Target, a TonB family protein from Sphingomonas (possibly one domain of it): MIAAFVTLLAAMQAQPASIATPPEIDSRPGRPLGVFPYPAEALRRRQEGTTVLSLHVSAKGRVTSCAVSQSSGADSLDQASCTFARTLRYRPARDASGNAVPAPTSFPMHWRLPPG
Starting binder, a nanobody: QVQLVESGGGLVQAGGSLRLSCAASGFTFSNAPFWWYRQAPGKEREWVAAISAGGGETWYADSVKGRFTISRDNAKNTVYLQMNSLKPEDTAVYYCNVLVLPGSGEAAFYWGQGTQVTVSA

This is the structural model for those sequences.
Amino acid sequence: MIAAFVTLLAAMQAQPASIATPPEIDSRPGRPLGVFPYPAEALRRRQEGTTVLSLHVSAKGRVTSCAVSQSSGADSLDQASCTFARTLRYRPARDASGNAVPAPTSFPMHWRLPPG
Amino acid sequence: QVQLVESGGGLVQAGGSLRLSCAASGFTFSNAPFWWYRQAPGKEREWVAAISAGGGETWYADSVKGRFTISRDNAKNTVYLQMNSLKPEDTAVYYCNVLVLPGSGEAAFYWGQGTQVTVSA
Repeated sequence: MIAAFVTLLAAMQAQPASIATPPEIDSRPGRPLGVFPYPAEALRRRQEGTTVLSLHVSAKGRVTSCAVSQSSGADSLDQASCTFARTLRYRPARDASGNAVPAPTSFPMHWRLPPG
Repeated sequence: QVQLVESGGGLVQAGGSLRLSCAASGFTFSNAPFWWYRQAPGKEREWVAAISAGGGETWYADSVKGRFTISRDNAKNTVYLQMNSLKPEDTAVYYCNVLVLPGSGEAAFYWGQGTQVTVSA
């Protein structure tokens, strides 16, 4: 009896799921947002700008990772942007069959001061 | 265009009351959380109060707890700050602040121009 332990398991690797519908932020009314004060150091130093985040969104619509892809120029604003983004809820990405899948998404956060 | 217009500021004696209004336009009001900030002459701008988009949660700085109340009226697209038992140290320009989530995929803060509150001894 030839007991060949065939390690043909390499043929079981699935292709990455294609994304047909990107993740969309779920901003329906009544979703609580926590307090996101403008960072005190940034207010004192009159810092503003745009932080662009690279997020990963799970198949359940939760943010699972956050990285700064473009800095606002202020570390405190960039850190606050990720803290805020982790509170977001998304409608998840879907593949061509309509199944929810994890996916990356971009999220600009615009920090603005009032004039004067 | 997002616009916030504060009103209701003025001169008041210590112990008095004022109600500030922030009239909002150019975005879906019911989706947006709001803050009041204040800045006294020569001081840093500081957070005073916040209200959730649904209106079910409110938060206050320790210096104003029990004296100030934030509220919102979604039918009038207006946020309020009721200020009772005012003290001279409450003297400041008060700013309305909003986080707008326009469509999917981004967020932005907007500010009003401010309204002056002066509390005399």

Residues are numbered sequentially along each chain shown, so the nanobody numbers follow no antibody scheme. Every structure and every binding outcome described here is the output of a prediction model; none is a laboratory measurement.

The site on the target joins three surfaces. A loop from Pro32 to Tyr38 is largely nonpolar, with Leu33, Val35, Phe36 and Pro37 exposed to the binder. Beside it lie Leu43, Arg44 and Phe84 from helices. A strand from Thr105 to Trp111 leads into the tail residues Arg112, Leu113 and Pro114. In the starting design, CDR3 lies along this strand: binder Ala107 and Phe109 share backbone hydrogen bonds with target Pro108 and His110. CDR1, CDR2 and several framework residues cover the loop and Leu43. This design serves as the first reference.

The first variant carries asparagine in place of Gly105, in CDR3. The glycine only grazes target Ile25, Ser106, Phe107 and Pro108. As far as binding the target goes, this replacement is predicted to be strongly beneficial. Asn105 hydrogen-bonds to Tyr90, Thr105 and the backbone of Ser106, and rests against Tyr90. The likely reason is that a polar amide can form side-chain hydrogen bonds that glycine cannot. Asn105 is carried forward in the new reference.

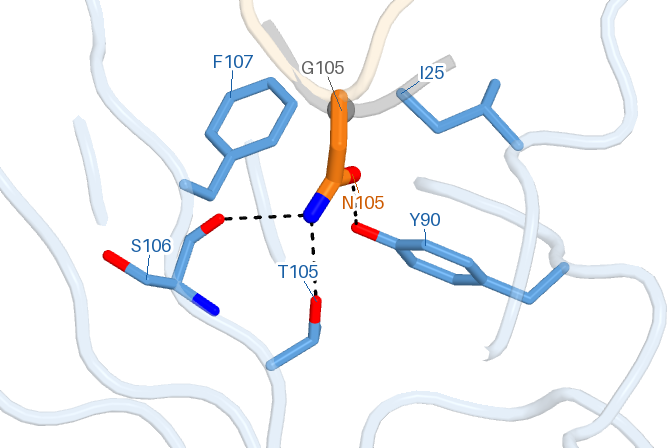
Close-up of asparagine (orange) in place of Gly105 (gray), with target residues Ile25, Tyr90, Thr105, Ser106 and Phe107 in blue. The close-ups each come from a single predicted structure, whose polar contacts are dashed; the text goes by what most predictions agree on, which may be fewer bonds.

The next variant combines alanine in place of Pro33, glycine in place of Asn105 and leucine in place of Ala108. In the reference, Pro33 of CDR1 sits against target Leu33, Asn105 holds its hydrogen bonds, and Ala108 of CDR3 lies against His110. The triple mutant is classified, by prediction, as strongly affinity-reducing. Ala33 loses its contact, Gly105 forms no hydrogen bonds, and Leu108 still meets His110, while binder Tyr110 loses its hydrogen bond to Arg112. Removing Asn105 probably explains part of the loss, since that position has been tested alone; the other two effects cannot be separated. The reference is unchanged.

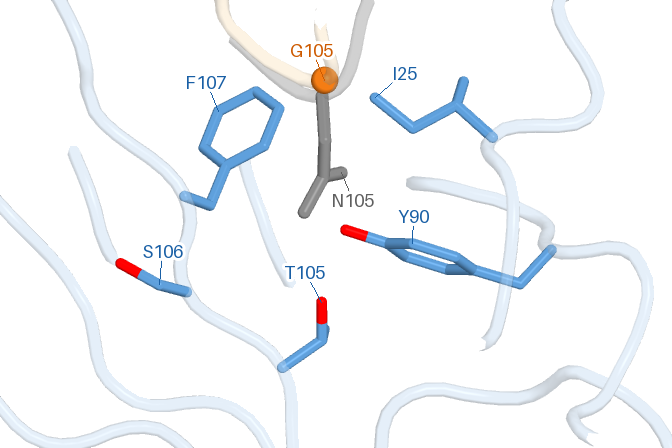
Close-up of glycine in place of Asn105, with target residues Ile25, Tyr90, Thr105, Ser106 and Phe107.

Threonine in place of Ala107 follows. This CDR3 alanine lies against target Phe107 and shares backbone hydrogen bonds with Pro108 and His110. Relative to the reference, the replacement makes the modelled interaction with the target much weaker. Thr107 keeps those contacts and adds Met109, but neighbouring Asn105 loses its hydrogen bonds to Tyr90 and the Ser106 backbone. A polar hydroxyl is probably a poor match for the aromatic surface of Phe107. Ala107 stays.

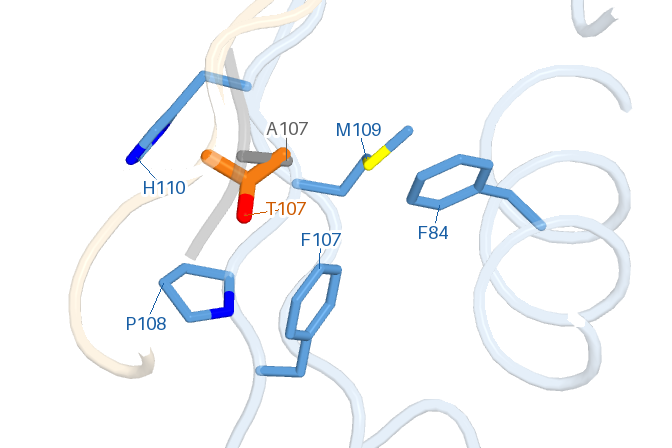
Close-up of threonine in place of Ala107, with target residues Phe84, Phe107, Pro108, Met109 and His110.

Three CDR3 replacements are now made together: aspartate in place of Asn105, glutamate in place of Ala108 and glutamine in place of Tyr110. Asn105 bonds to Tyr90, Thr105 and Ser106, Ala108 touches His110, and Tyr110 both contacts and hydrogen-bonds to Arg112. The resulting nanobody is predicted to be a far looser binder of the target than the reference. Asp105 makes only slight contact, and Gln110 makes none that lasts. Glu108 gains a salt bridge with Arg112, yet this opposite-charge pairing evidently does not compensate. The individual contributions remain unresolved, and the reference stands.

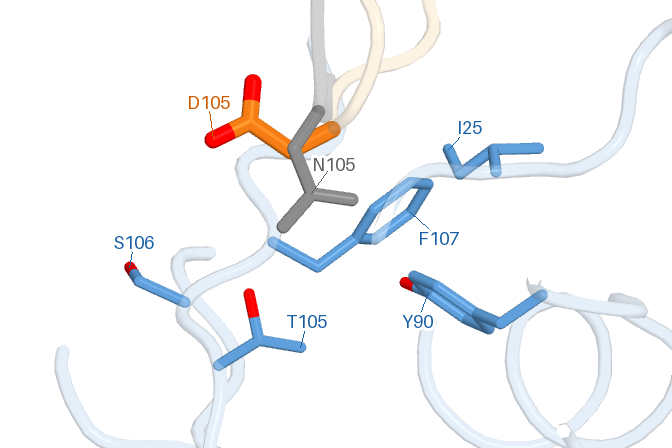
Close-up of aspartate in place of Asn105, with target residues Ile25, Tyr90, Thr105, Ser106 and Phe107.

Arginine in place of Glu106 is tested alone. The CDR3 glutamate lies against target Pro108 and hydrogen-bonds to His110. Relative to the reference, predicted binding deteriorates sharply. Arg106 still touches Pro108 but has no hydrogen bond to His110. The reversal from negative to positive charge is a plausible cause. Glu106 is retained.

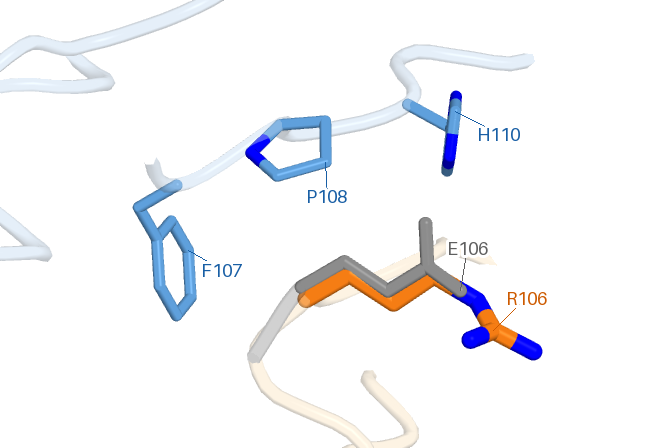
Close-up of arginine in place of Glu106, with target residues Phe107, Pro108 and His110.

Another variant joins valine in place of Trp35, proline in place of Ala50 and serine in place of Ala108. Trp35, in CDR1, covers target Phe36 and Pro37; Ala50, in CDR2, only skims target Val35; Ala108 meets His110. With these replacements, the predicted affinity of the nanobody for the target rises. Binder Val35 keeps Pro37 alone, Pro50 now rests against target Val35, and Ser108 adds a hydrogen bond to Arg112 as Tyr110 loses its own. Ala53 of CDR2 also gains contacts with Pro32 and Leu33, including a backbone hydrogen bond with Leu33. The small, polar serine may suit Arg112, but the gain belongs to the set. All three replacements join Asn105 in the reference.

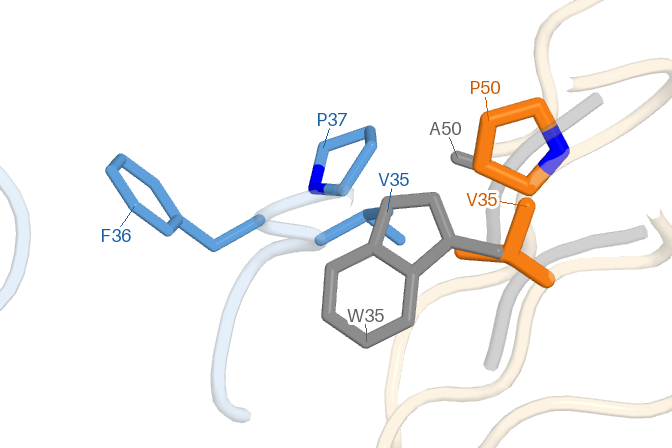
Close-up of valine in place of Trp35 and proline in place of Ala50, with target residues Val35, Phe36 and Pro37.

Tyrosine in place of Leu99 comes next. This CDR3 leucine lies against target Phe84. As far as binding the target goes, the replacement is predicted to be neutral. Tyr99 reaches Leu33, Gly34, Phe36 and Phe84 and hydrogen-bonds to the backbone of Gly34. Meanwhile, binder Val35 loses Pro37 and Ala53 loses Leu33, so gains and losses may offset each other. The reference keeps Leu99.

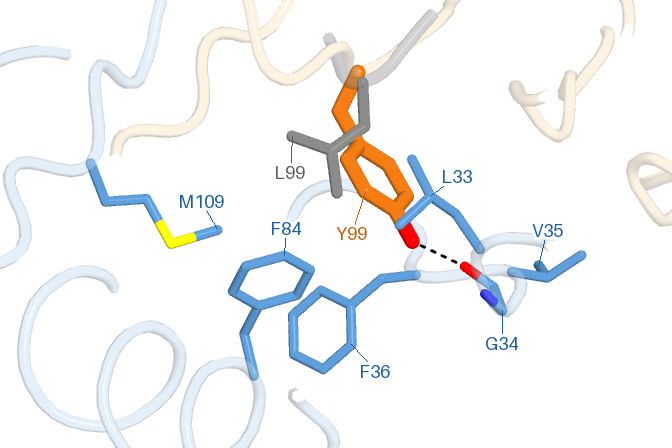
Close-up of tyrosine in place of Leu99, with target residues Leu33, Gly34, Val35, Phe36, Phe84 and Met109.

Glycine in place of Ser108 probes CDR3 again. The serine touches His110 and hydrogen-bonds to Arg112. This mutant is classified, by prediction, as strongly affinity-reducing. Gly108 has only fleeting contact with either residue, and some contacts from binder Val35, Ala53 and Leu101 also disappear. Glycine has no side chain to replace what serine supplies, which probably contributes. Ser108 remains.

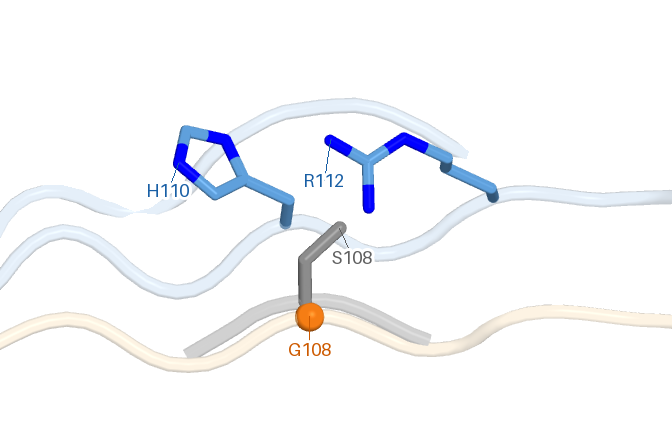
Close-up of glycine in place of Ser108, with target residues His110 and Arg112.

A further triple variant has leucine in place of Pro33, valine in place of Leu99 and alanine in place of Ser108. Pro33 lies against target Leu33 and Gly34, Leu99 against Phe84, and Ser108 contacts His110 and Arg112. Relative to the reference, the set makes the modelled interaction with the target weaker. Binder Leu33 makes little contact, Val99 keeps Phe84, and Ala108 keeps His110 but cannot form the side-chain hydrogen bond to Arg112. That lost bond may matter, though the three effects are not isolated. None is carried forward.

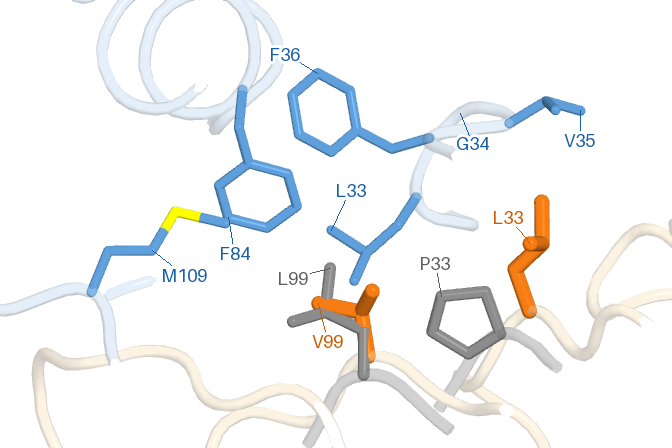
Close-up of leucine in place of Pro33 and valine in place of Leu99, with target residues Leu33, Gly34, Val35, Phe36, Phe84 and Met109.

Serine in place of Ala107 returns to the strand contact. Here the alanine touches target Phe107 and Met109 while its backbone bonds with Pro108 and His110. The resulting nanobody is predicted to be a much looser binder of the target than the reference. Ser107 keeps Phe107 and the backbone bonds but loses Met109. As with threonine, an added hydroxyl probably suits this nonpolar contact poorly. Ala107 is kept.

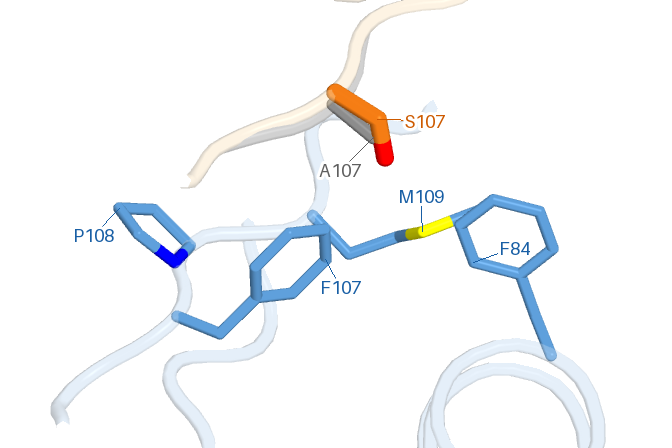
Close-up of serine in place of Ala107, with target residues Phe84, Phe107, Pro108 and Met109.

Aspartate in place of Glu106 shortens the side chain that contacts Pro108 and hydrogen-bonds to His110. Relative to the reference, predicted binding persists unchanged. Asp106 still touches Pro108 but loses the hydrogen bond. Negative charge is preserved, which may matter more here than that bond. The reference retains Glu106.

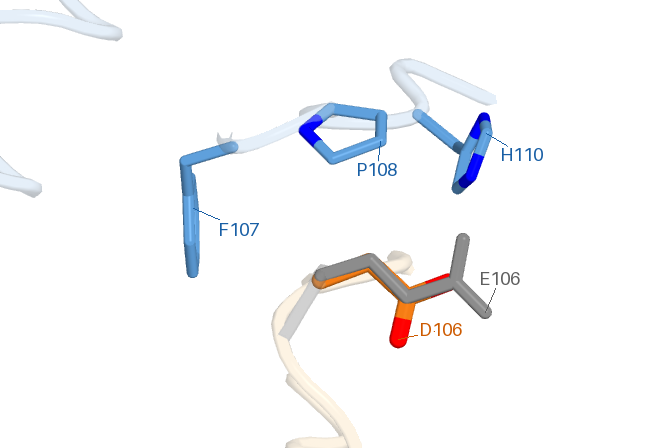
Close-up of aspartate in place of Glu106, with target residues Phe107, Pro108 and His110.

Methionine in place of Phe34, tryptophan in place of Val35 and alanine in place of Pro50 are then combined. Phe34, in CDR1, has no lasting target contact; binder Val35 touches Pro37, and Pro50 touches target Val35. With this set, the predicted affinity of the nanobody for the target falls. Trp35 covers Val35, Phe36 and Pro37, Ala50 retreats to slight contact, and Met34 remains without one. Ala53 loses its contacts with Leu33. The wider aromatic coverage does not explain the decline, and no single replacement can be blamed. The reference is unchanged.

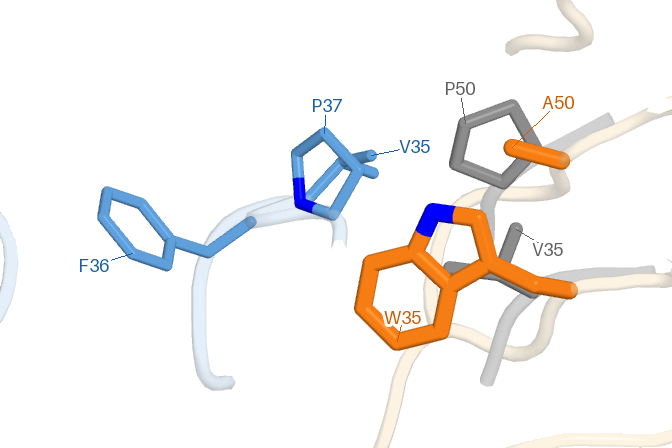
Close-up of tryptophan in place of Val35 and alanine in place of Pro50, with target residues Val35, Phe36 and Pro37.

Arginine in place of Pro102 alters a CDR3 residue without lasting target contact. As far as binding the target goes, the replacement is predicted to be beneficial. Arg102 makes no lasting contact either. Elsewhere, Glu57 of CDR2 gains target Val35, and Leu99 gains Phe36 and Met109. An indirect effect is possible, but the contacts do not establish a cause. Arg102 joins the reference.

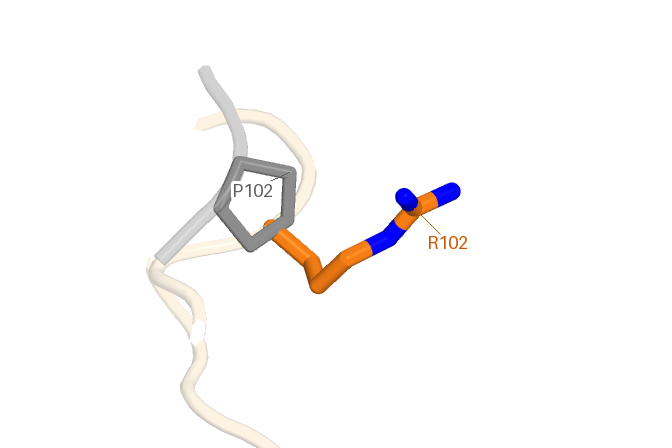
Close-up of arginine in place of Pro102, with no target residue close enough to be drawn.

Serine in place of Ala107 is repeated in this new background, where the alanine lies against Phe107 and keeps its backbone bonds with Pro108 and His110. The mutant is classified, by prediction, as affinity-reducing. Ser107 preserves all these contacts; the recorded loss is between binder Leu101 and target Leu88. The polar hydroxyl again offers a plausible reason. Ala107 stays in the reference.

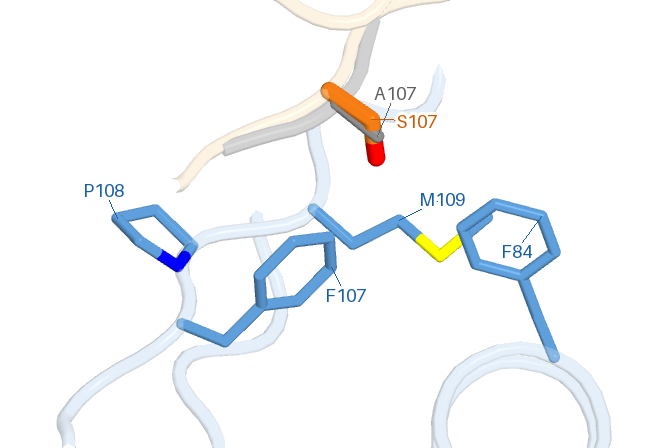
Close-up of serine in place of Ala107 in the Arg102 background, with target residues Phe84, Phe107, Pro108 and Met109.

Threonine in place of Leu101, glycine in place of Glu106 and alanine in place of Phe109 form another CDR3 set. Leu101 meets Ile25, Leu33, Phe84 and Leu88; Glu106 meets Pro108 and His110; Phe109 covers Tyr38, Met109 and Trp111 and shares a backbone hydrogen bond with His110. Relative to the reference, this set makes the modelled interaction with the target much weaker. Thr101 and Gly106 retain only slight contact, and Ala109 keeps just the backbone bond. Loss of nonpolar side-chain surface is a likely contributor, but the shares are unknown. The reference stands.

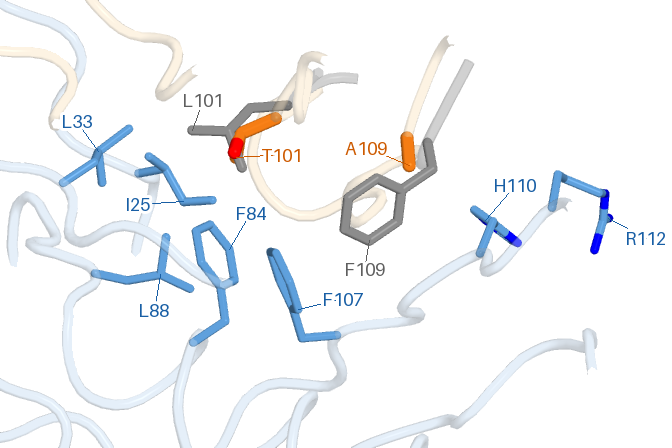
Close-up of alanine in place of Phe109 and threonine in place of Leu101, with target residues Ile25, Leu33, Phe84, Leu88, Phe107, His110 and Arg112.

Proline in place of Val100, glycine in place of Asn105 and serine in place of Ala107 are also tried together. Val100 has no lasting target contact, Asn105 bonds to Tyr90, Thr105 and Ser106, and Ala107 meets Phe107 and the strand backbone. The resulting nanobody is predicted to be a far looser binder of the target than the reference. Pro100 remains without contact, Gly105 loses the hydrogen bonds, and Ser107 keeps the alanine's contacts. Loss of the Asn105 amide probably contributes, as does Ser107, which is unfavorable alone; the role of Pro100 is unresolved. No replacement is carried forward.

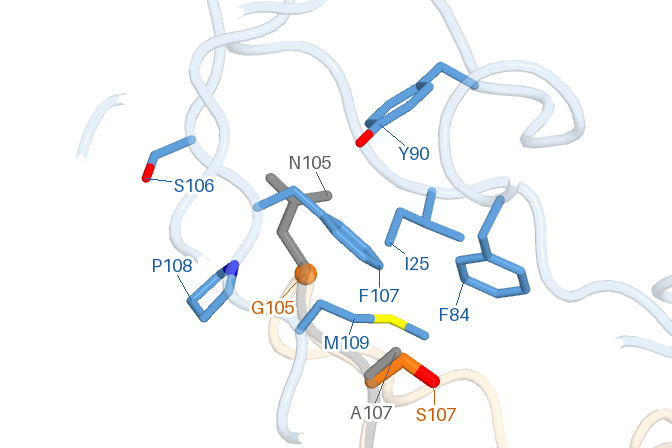
Close-up of serine in place of Ala107 and glycine in place of Asn105, with target residues Ile25, Phe84, Tyr90, Ser106, Phe107, Pro108 and Met109.

The overall best design is therefore the reference with Val35, Pro50, Arg102, Asn105 and Ser108, predicted to bind far more strongly than the starting nanobody: QVQLVESGGGLVQAGGSLRLSCAASGFTFSNAPFVWYRQAPGKEREWVAPISAGGGETWYADSVKGRFTISRDNAKNTVYLQMNSLKPEDTAVYYCNVLVLRGSNEASFYWGQGTQVTVSA

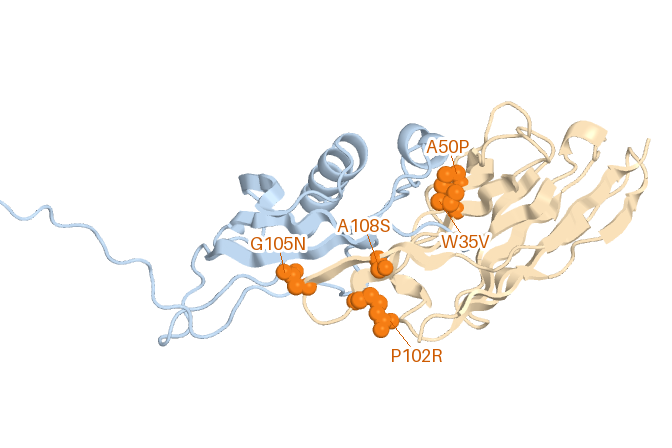
The whole final complex, with the target in pale blue, the binder in pale orange and the side chains that differ from the start as orange spheres.

For this target, the predictions favor a CDR3 that follows the strand from Thr105 to Trp111. Position 105 wants asparagine, whose amide reaches Tyr90, Thr105 and Ser106; glycine is a poor substitute, and aspartate fares badly in a combined variant. Position 106 favors a negative side chain: glutamate and aspartate are predicted equivalent, whereas arginine is strongly unfavorable. Position 107 wants small, nonpolar alanine, since even serine weakens predicted binding. At position 108, serine is favored over glycine; comparisons with alanine, leucine and glutamate are less certain because other residues change too.

Around this core, Leu101 and Phe109 supply broad nonpolar contact, and losing both along with Glu106 is costly, though neither has been tested alone. Leucine and tyrosine are predicted equivalent at position 99. Pro33, Val35 and Pro50 accompany the stronger designs against the Pro32 to Tyr38 loop, but their separate contributions are unknown. Arg102 is favored without a contact that explains it. The predictions thus advise preserving the polar contacts at 105 and 108 and the negative charge at 106, while avoiding added polarity at 107.